Q: The target is a Pedobacter response regulator transcription factor, possibly just one domain of it: MSEEYSTASRQPITIGYAEDDYVQLKAIVEILEENGFVVAFAVRDGAQLLRVAEQSPKQPDIYITDLKMPGLDGIHAASKIISRWPESKVMILTGETEKCYVDAAKHAGAVAYLNKPVSDKKLNLAIREVYETGKTSIGLINV

The starting binder is a nanobody: EVQLVESGGGVVQPGGSLRLSCVASRINVKDDFMAWYRQTPGNQRDWLATILFDDYTDYADSVKGRFTVSRDNAKNTVYLQMNSLRPEDTALYYCRDVMRSYWGQGTLVTVSS

Predicted structure:
Amino acid sequence: MSEEYSTASRQPITIGYAEDDYVQLKAIVEILEENGFVVAFAVRDGAQLLRVAEQSPKQPDIYITDLKMPGLDGIHAASKIISRWPESKVMILTGETEKCYVDAAKHAGAVAYLNKPVSDKKLNLAIREVYETGKTSIGLINV
Amino acid sequence: EVQLVESGGGVVQPGGSLRLSCVASRINVKDDFMAWYRQTPGNQRDWLATILFDDYTDYADSVKGRFTVSRDNAKNTVYLQMNSLRPEDTALYYCRDVMRSYWGQGTLVTVSS
């Protein structure tokens, strides 16, 4: 039995994910994996996101984080990630839509701000646009 | 428990100035996403100004250029300097710890001749 093992033409996009709601965390991880993304780690708060990122030998291509999390919030986490790893791409995925949150996230260096609920299609497209161009037309941060 | 206590409100003439203070306890304002809001009777609270942990500030269009948010970390206090006040600035002014959703009780500002 012989199968083609060629994946050399494209490396999968790797994602670090933080979400304090366990049910949503599992659901989003499943969606990401079904769309061909590799979830390098999935954690439940911003401090753990940073600890796992610092312990990882290679940074994920994209971070996705909730805004409001216990301990360290997503805006702090984004700021610290980008300060430590300036080439990192950080996307916010949250139910908060007030302008001050969006502006704070943009200031922290987030390249995307997606409202919950987000469709599988929109999440997939936003991730691929961010990976390819560093920005996306999807969500509330449009450049 | 976290407390935010606003002060400095009062009555002022149009074109005048006031400085509001928000003293925090049990949190450090230097580490938090702090904001000022105001509310008129029968309306929702309107966002006015934000100050982040790295001293980045942002303002609503209605107050940009007239209001300035700042903080003094040694006093654990956030300020709102309000200049060129107008009658429509009359409101109850609130300090907020945005990420924890704590609100102060507010301080009243009345702009009238």
């Amino acid at each position: 039995m012989s199968e083609e093992y060629s994946t050399a033409s494209r490396q999968p996009i790797t994602i670090g994910y933080a979400e304090d709601d366990y049910v949503q965390l599992k659901a989003i991880v499943e969606i990401l994996e079904e769309n061909g993304f590799v979830v390098a780690f999935a954690v439940r708060d911003g401090a753990q996101l940073l600890r796992v990122a610092e312990q990882s030998p290679k940074q994920p291509d994209i971070y996705i984080t909730d805004l409001k999390m216990p301990g360290l919030d997503g805006i702090h986490a984004a700021s610290k990630i980008i300060s430590r790893w300036p080439e990192s791409k950080v996307m916010i995925l949250t139910g908060e839509t007030e302008k001050c949150y969006v502006d704070a996230a943009k200031h922290a260096g987030a390249v995307a701000y997606l409202n919950k609920p987000v469709s599988d299609k929109k999440l997939n497209l936003a991730i691929r646009e961010v990976y390819e161009t560093g920005k996306t037309s999807i969500g509330l941060i449009n450049v | 428990e976290v407390q935010l206590v606003e002060s400095g409100g009062g009555v002022v003439q149009p074109g005048g100035s006031l400085r509001l203070s928000c003293v925090a306890s049990r949190i450090n304002v230097k580490d938090d996403f702090m904001a000022w809001y105001r509310q008129t009777p029968g309306n929702q609270r309107d966002w006015l100004a934000t100050i982040l942990f790295d001293d980045y500030t942002d303002y609503a269009d209605s107050v940009k250029g007239r209001f300035t948010v700042s903080r003094d970390n040694a006093k654990n206090t956030v300020y709102l300097q309000m200049n060129s006040l107008r009658p429509e600035d009359t409101a109850l002014y609130y300090c907020r710890d945005v990420m924890r959703s704590y609100w102060g009780q507010g301080t009243l500002v009345t702009v009238s001749s």

How does it sit on the target?

A: Every structure and binding effect here is a prediction, presumably a reasonable guess, and none is measured. Numbering runs sequentially along each chain, without an antibody scheme.

The binder's CDR1 lays F33 against target helix residues I75, C100, Y101 and A104. CDR2 covers neighboring helical surface, including target H76, S79 and H107, while CDR3 reaches target loop residues L67, K68 and D73. From the framework, binder Y37 and W47 meet target E98 and C100, respectively.

Q: Call the best design so far the template. Binder F53, in CDR2, rests on target I75, H76 and S79. Claim: the F53I variant and the template bind about equally. True or false?

A: False; the variant is predicted to bind far worse. It has no reliable pose, so its contacts are unknown. Isoleucine probably cannot cover the helix as a broad aromatic ring does.

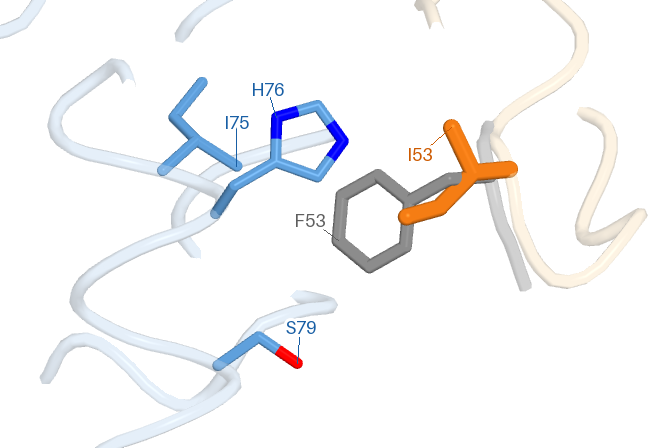
F53I beside target I75, H76 and S79, with the old side chain gray, the new one orange and target residues blue. These views use one predicted model apiece and draw its polar contacts as dashes; the text follows the consensus of the predictions, so the two can differ.

Q: Binder S101, in CDR3, hydrogen-bonds to target K68. In what direction, if any, would S101D move binding?

A: Sharply upward in the prediction, and this becomes the template. D101 only grazes target K68, and binder F33 loses target I75, so the contacts do not explain the gain. A negative charge near the lysine may help even without a close bond.

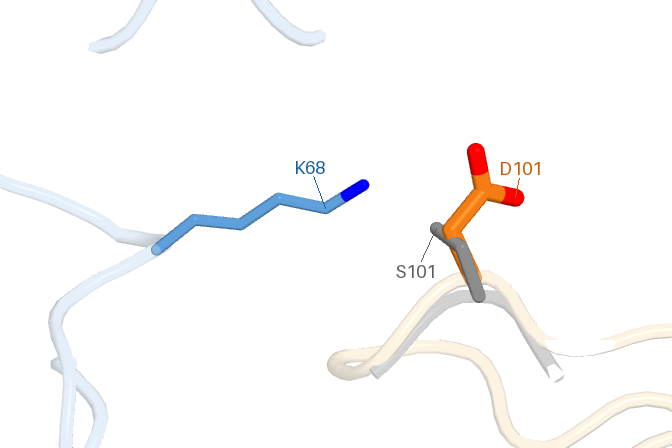
S101D beside target K68.

Q: Binder M99, in CDR3, lies against target L67, D73, I75 and Y101. Quick question: does M99L improve binding?

A: No, predicted binding is much worse. L99 keeps the other partners but misses target I75, which binder F33 regains. Leucine is also hydrophobic, but its shorter, branched shape may fit less well than flexible methionine.

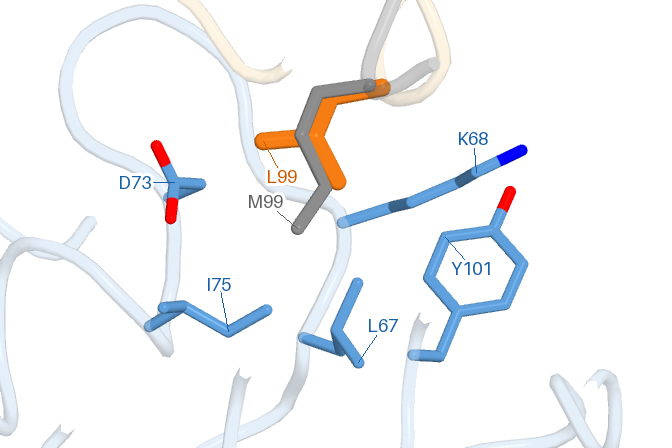
M99L among target L67, K68, D73, I75 and Y101.

Q: That methionine's partners include the acidic target D73. True or false: M99R would boost affinity.

A: False; computed affinity drops steeply, and no dependable pose emerges. Any attraction to target D73 is probably outweighed by placing a bulky charge beside target L67 and I75.

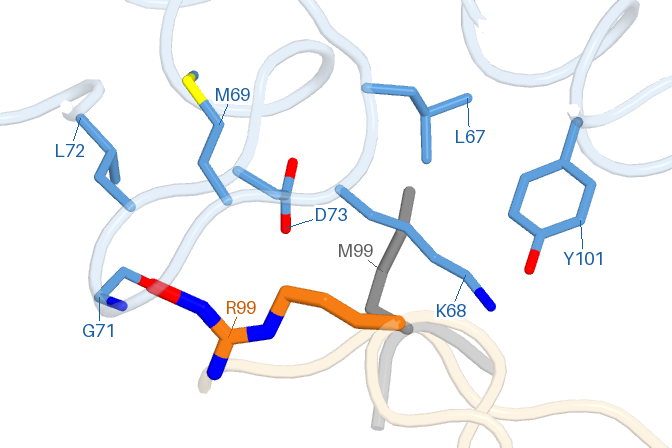
M99R among target L67, K68, M69, G71, L72, D73 and Y101.

Q: Binder Y56, in CDR2, leans on target H107. Tighter or looser binding after Y56Q?

A: Far looser, by prediction, with the binder's placement left uncertain. Glutamine can form hydrogen bonds but has no aromatic face, which suggests that a ring against the histidine matters.

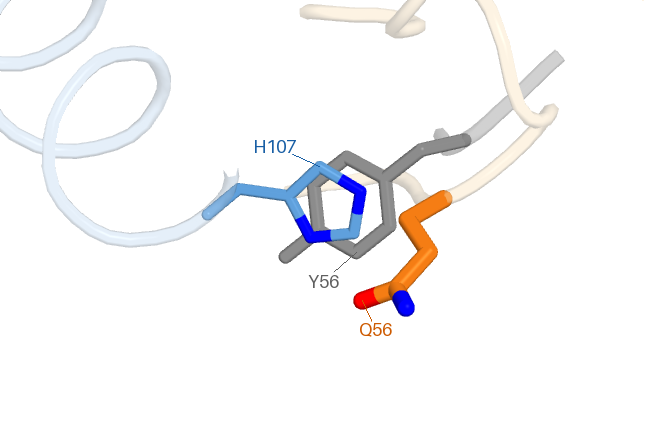
Y56Q beside target H107.

Q: Binder L52, also in CDR2, touches target A104 and H107. Claim: the L52Y variant binds about as well as the template. True or false?

A: False; it is expected to bind much worse. Y52 keeps both partners and binder D54 settles against target H107. However, binder F33 loses target C100 and Y101, and binder W47 also loses C100. The larger ring may prop the neighboring surfaces apart.

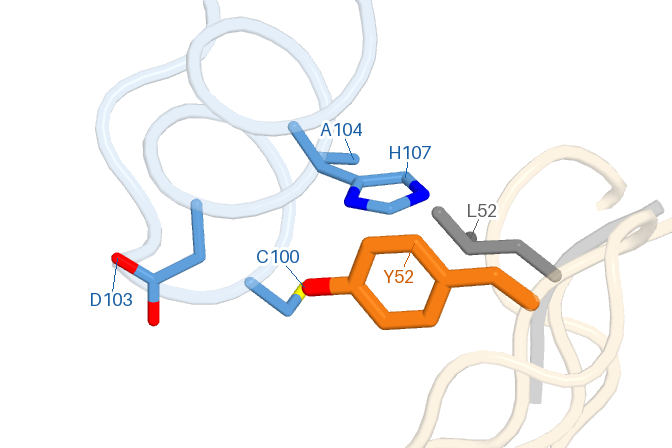
L52Y with target C100, D103, A104 and H107.

Q: L52T puts a smaller residue in that spot by target A104 and H107. Which way, if any, does binding move?

A: Far downward in the prediction, with no trustworthy pose. Threonine may be too short and polar to fill the space. Together with the tyrosine result, this suggests a need for a medium-sized hydrophobic side chain.

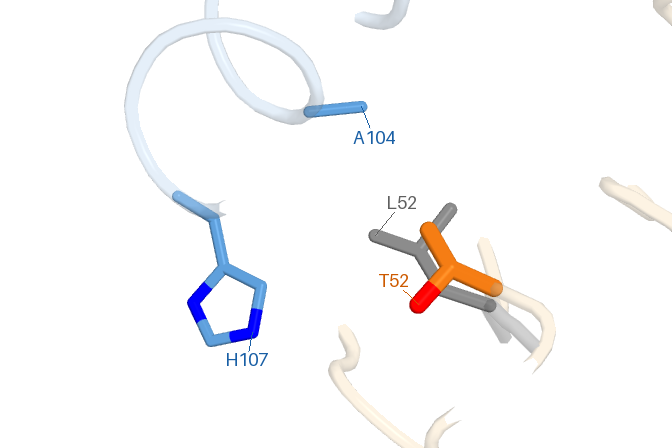
L52T beside target A104 and H107.

Q: Back to binder F53, lying across target I75, H76 and S79. Does F53N make binding better?

A: No, modelled binding is far worse, and the binder cannot be placed with confidence. Polar asparagine and hydrophobic isoleucine both fall short, so the ring's size and shape probably count.

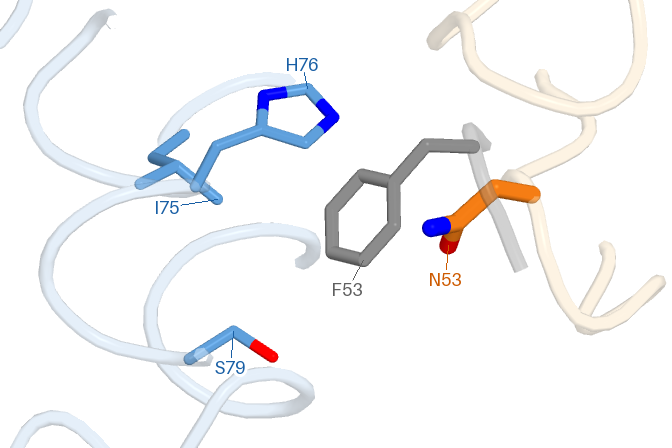
F53N beside target I75, H76 and S79.

Q: Binder R96, in CDR3, forms a salt bridge with target E98 and a hydrogen bond to target Y101, while sitting near the positive target K68. True or false: R96S would raise affinity.

A: True, predicted affinity rises, and R96S joins S101D in the template. S96 makes no lasting target contact, but its neighbors adjust. Binder F33 trades target C100 for I75, binder D54 replaces L52 in packing against target H107, and binder M99 gains target K68. Relief from crowding or from repulsion by that lysine may outweigh the lost bonds.

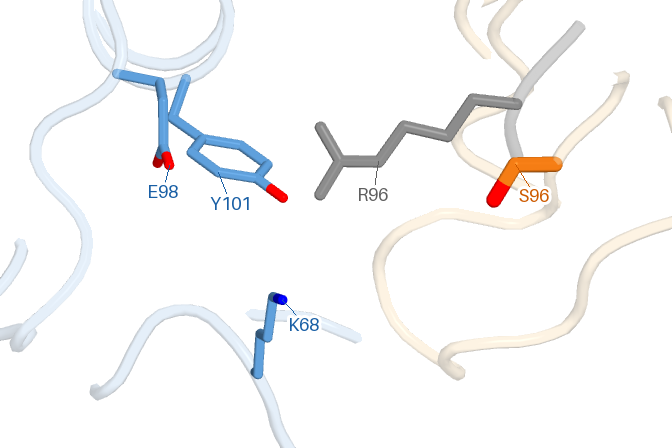
R96S with target K68, E98 and Y101.

Q: Binder M99 now touches target K68 as well as L67, D73, I75 and Y101. Tighter or looser after M99E?

A: Much looser, as computed. E99 retains only target L67 and D73, although binder F33 recovers target C100. Lost packing and repulsion between the glutamate and D73 are the likely costs.

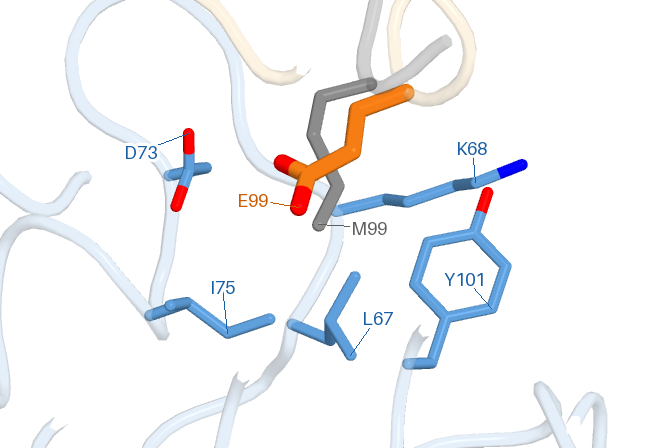
M99E among target L67, K68, D73, I75 and Y101.

Q: Binder V98, in CDR3, sits against target Y101. Claim: V98L leaves binding about the same. True or false?

A: False; the variant is predicted to bind better and becomes the template. L98 still meets target Y101 and gains a backbone hydrogen bond to target K68, while binder M99 loses its contact with that lysine. The longer side chain may seat the loop more favorably.

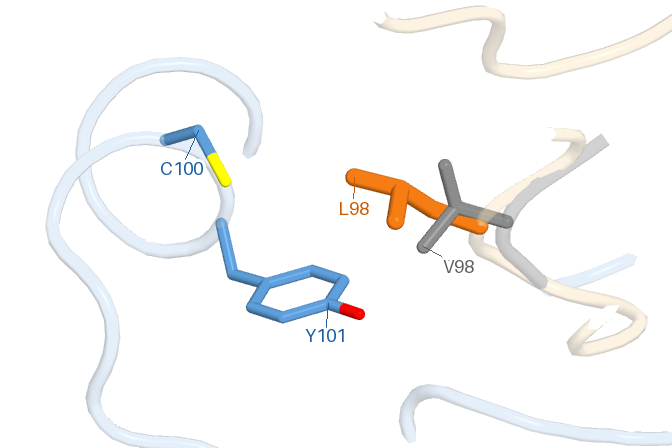
V98L beside target C100 and Y101.

Q: Binder D31, in CDR1, just brushes target H76, and binder F53 covers target I75, H76 and S79. Binder D58, in CDR2, touches the like-charged target D103. In what direction would D31E, F53L and D58G together move binding?

A: Steeply downward, according to the prediction. E31 still only brushes target H76, L53 keeps that histidine alone, and G58 has no stable contact. Binder W47 gains target K99, but binder L98 loses its bond to target K68. Blaming the missing ring would fit the other variants at position 53, though these substitutions cannot be separated.

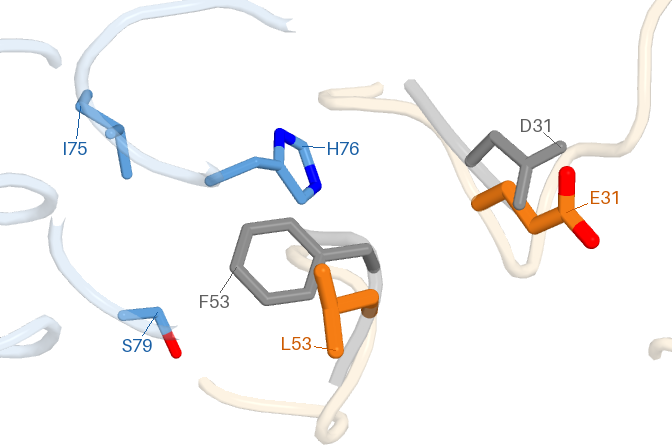
F53L and D31E with target I75, H76 and S79.

Q: In CDR1, binder D32 has no regular partner, while F33 touches target I75, Y101 and A104. Binder Y56 rests on target H107. Do D32E, F33L and Y56W together improve binding?

A: Yes, predicted binding goes up, and all three enter the template. E32 still lacks a partner and L33 keeps only target I75. W56 spreads over target D103, A104 and H107, hydrogen-bonding to the histidine. Binder L98 gains target C100, and its backbone bond switches from target K68 to Y101. Tryptophan's broader ring is a plausible contributor, but no variant isolates it.

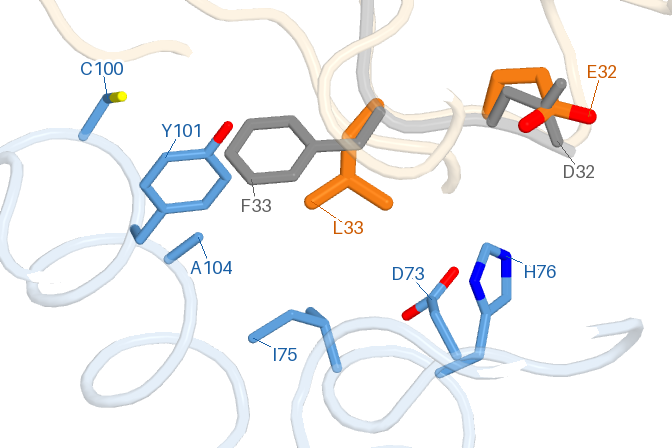
F33L and D32E with target D73, I75, H76, C100, Y101 and A104.

Q: Binder R100, in CDR3, hydrogen-bonds to the backbone of target M69 and G71. True or false: R100K would boost affinity.

A: False; expected affinity stays about level, and the template keeps arginine. K100 makes no persistent contact, so those bonds may add little, perhaps because water can replace them.

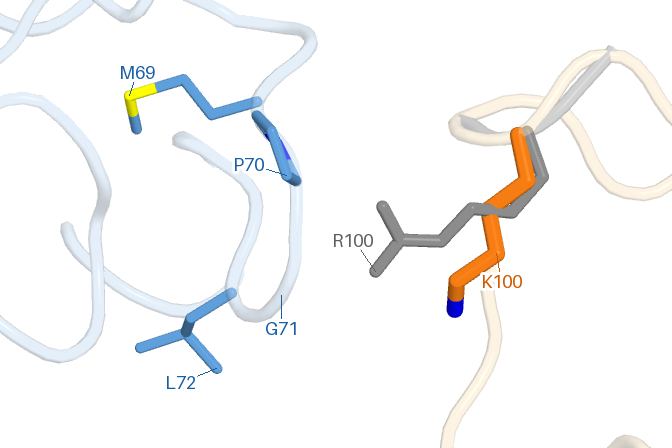
R100K beside target M69, P70, G71 and L72.

Q: Binder D58 still presses against target D103, acid beside acid. Tighter or looser after D58S?

A: Neither, really, in the prediction, so the template stays. S58 touches and hydrogen-bonds to target D103, while binder W47 and L52 gain target K99 and H107, respectively. However, binder W56 loses target A104, and binder L98 loses its backbone bond to target Y101. The gains and losses may cancel.

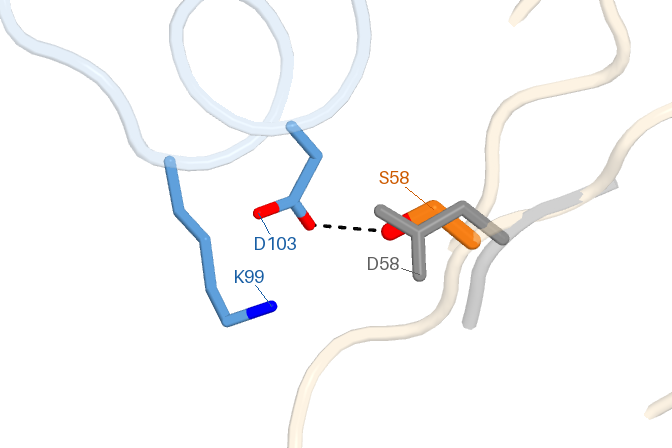
D58S beside target K99 and D103.

Q: Binder D101 now forms a salt bridge with target K68. Claim: the D101E variant and the template bind about equally. True or false?

A: True, about equally as modelled, and aspartate stays. E101 keeps the bridge and lies against the lysine, but also approaches the negative target E96. That repulsion may offset the added contact.

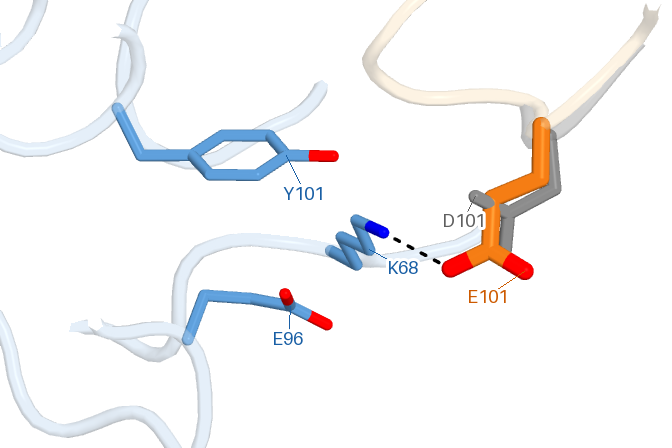
D101E with target K68, E96 and Y101.

Q: In this template, binder M99 touches target L67, D73 and Y101. Which way, if any, does M99E move binding here?

A: Far downward again, by prediction. E99 keeps target L67 and D73 but loses Y101. Binder L33, Y37 and L52 also lose their packing against target I75, E98 and A104, respectively. Repulsion from D73 may unsettle the wider interface.

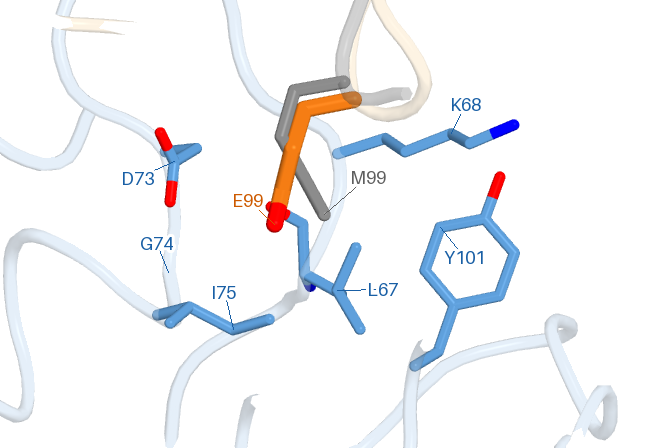
M99E among target L67, K68, D73, G74, I75 and Y101.

Q: Which design is best overall?

A: The one carrying D32E, F33L, Y56W, R96S, V98L and S101D. It is predicted to bind far better than the start, with a confidently modelled interface. Its sequence is: EVQLVESGGGVVQPGGSLRLSCVASRINVKDELMAWYRQTPGNQRDWLATILFDDWTDYADSVKGRFTVSRDNAKNTVYLQMNSLRPEDTALYYCSDLMRDYWGQGTLVTVSS

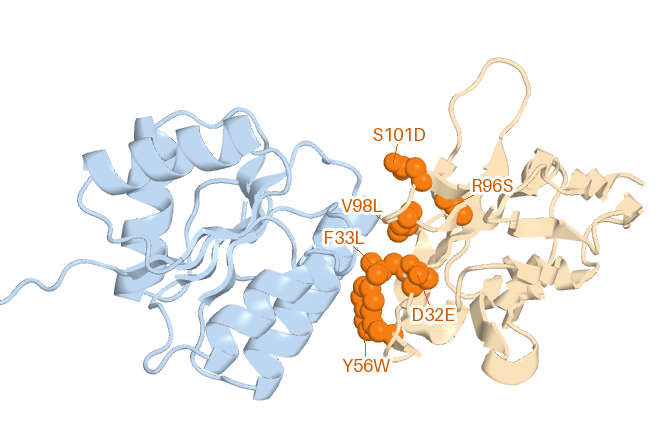
The whole final complex, with the target pale blue, the binder pale orange and side chains that differ from the start as orange spheres.

Q: What does this target want from a binder?

A: On the helices, the predictions favor well-fitted packing: phenylalanine at binder position 53 across target I75, H76 and S79, leucine at 52 against target A104, and an aromatic ring at 56 against target H107. The best design has tryptophan there, though its advantage is seen only alongside D32E and F33L.

In CDR3, they favor methionine at binder position 99 among target L67, D73 and Y101, and leucine at 98 against target C100 and Y101. Near target K68, they prefer an acid of either length at binder position 101, and serine over arginine at 96. Binder positions 58 and 100 tolerate serine and lysine, respectively.

The predictions argue against removing the rings at binder positions 53 and 56, putting a bulky or small polar residue at 52, or replacing M99 with a charged residue or even leucine.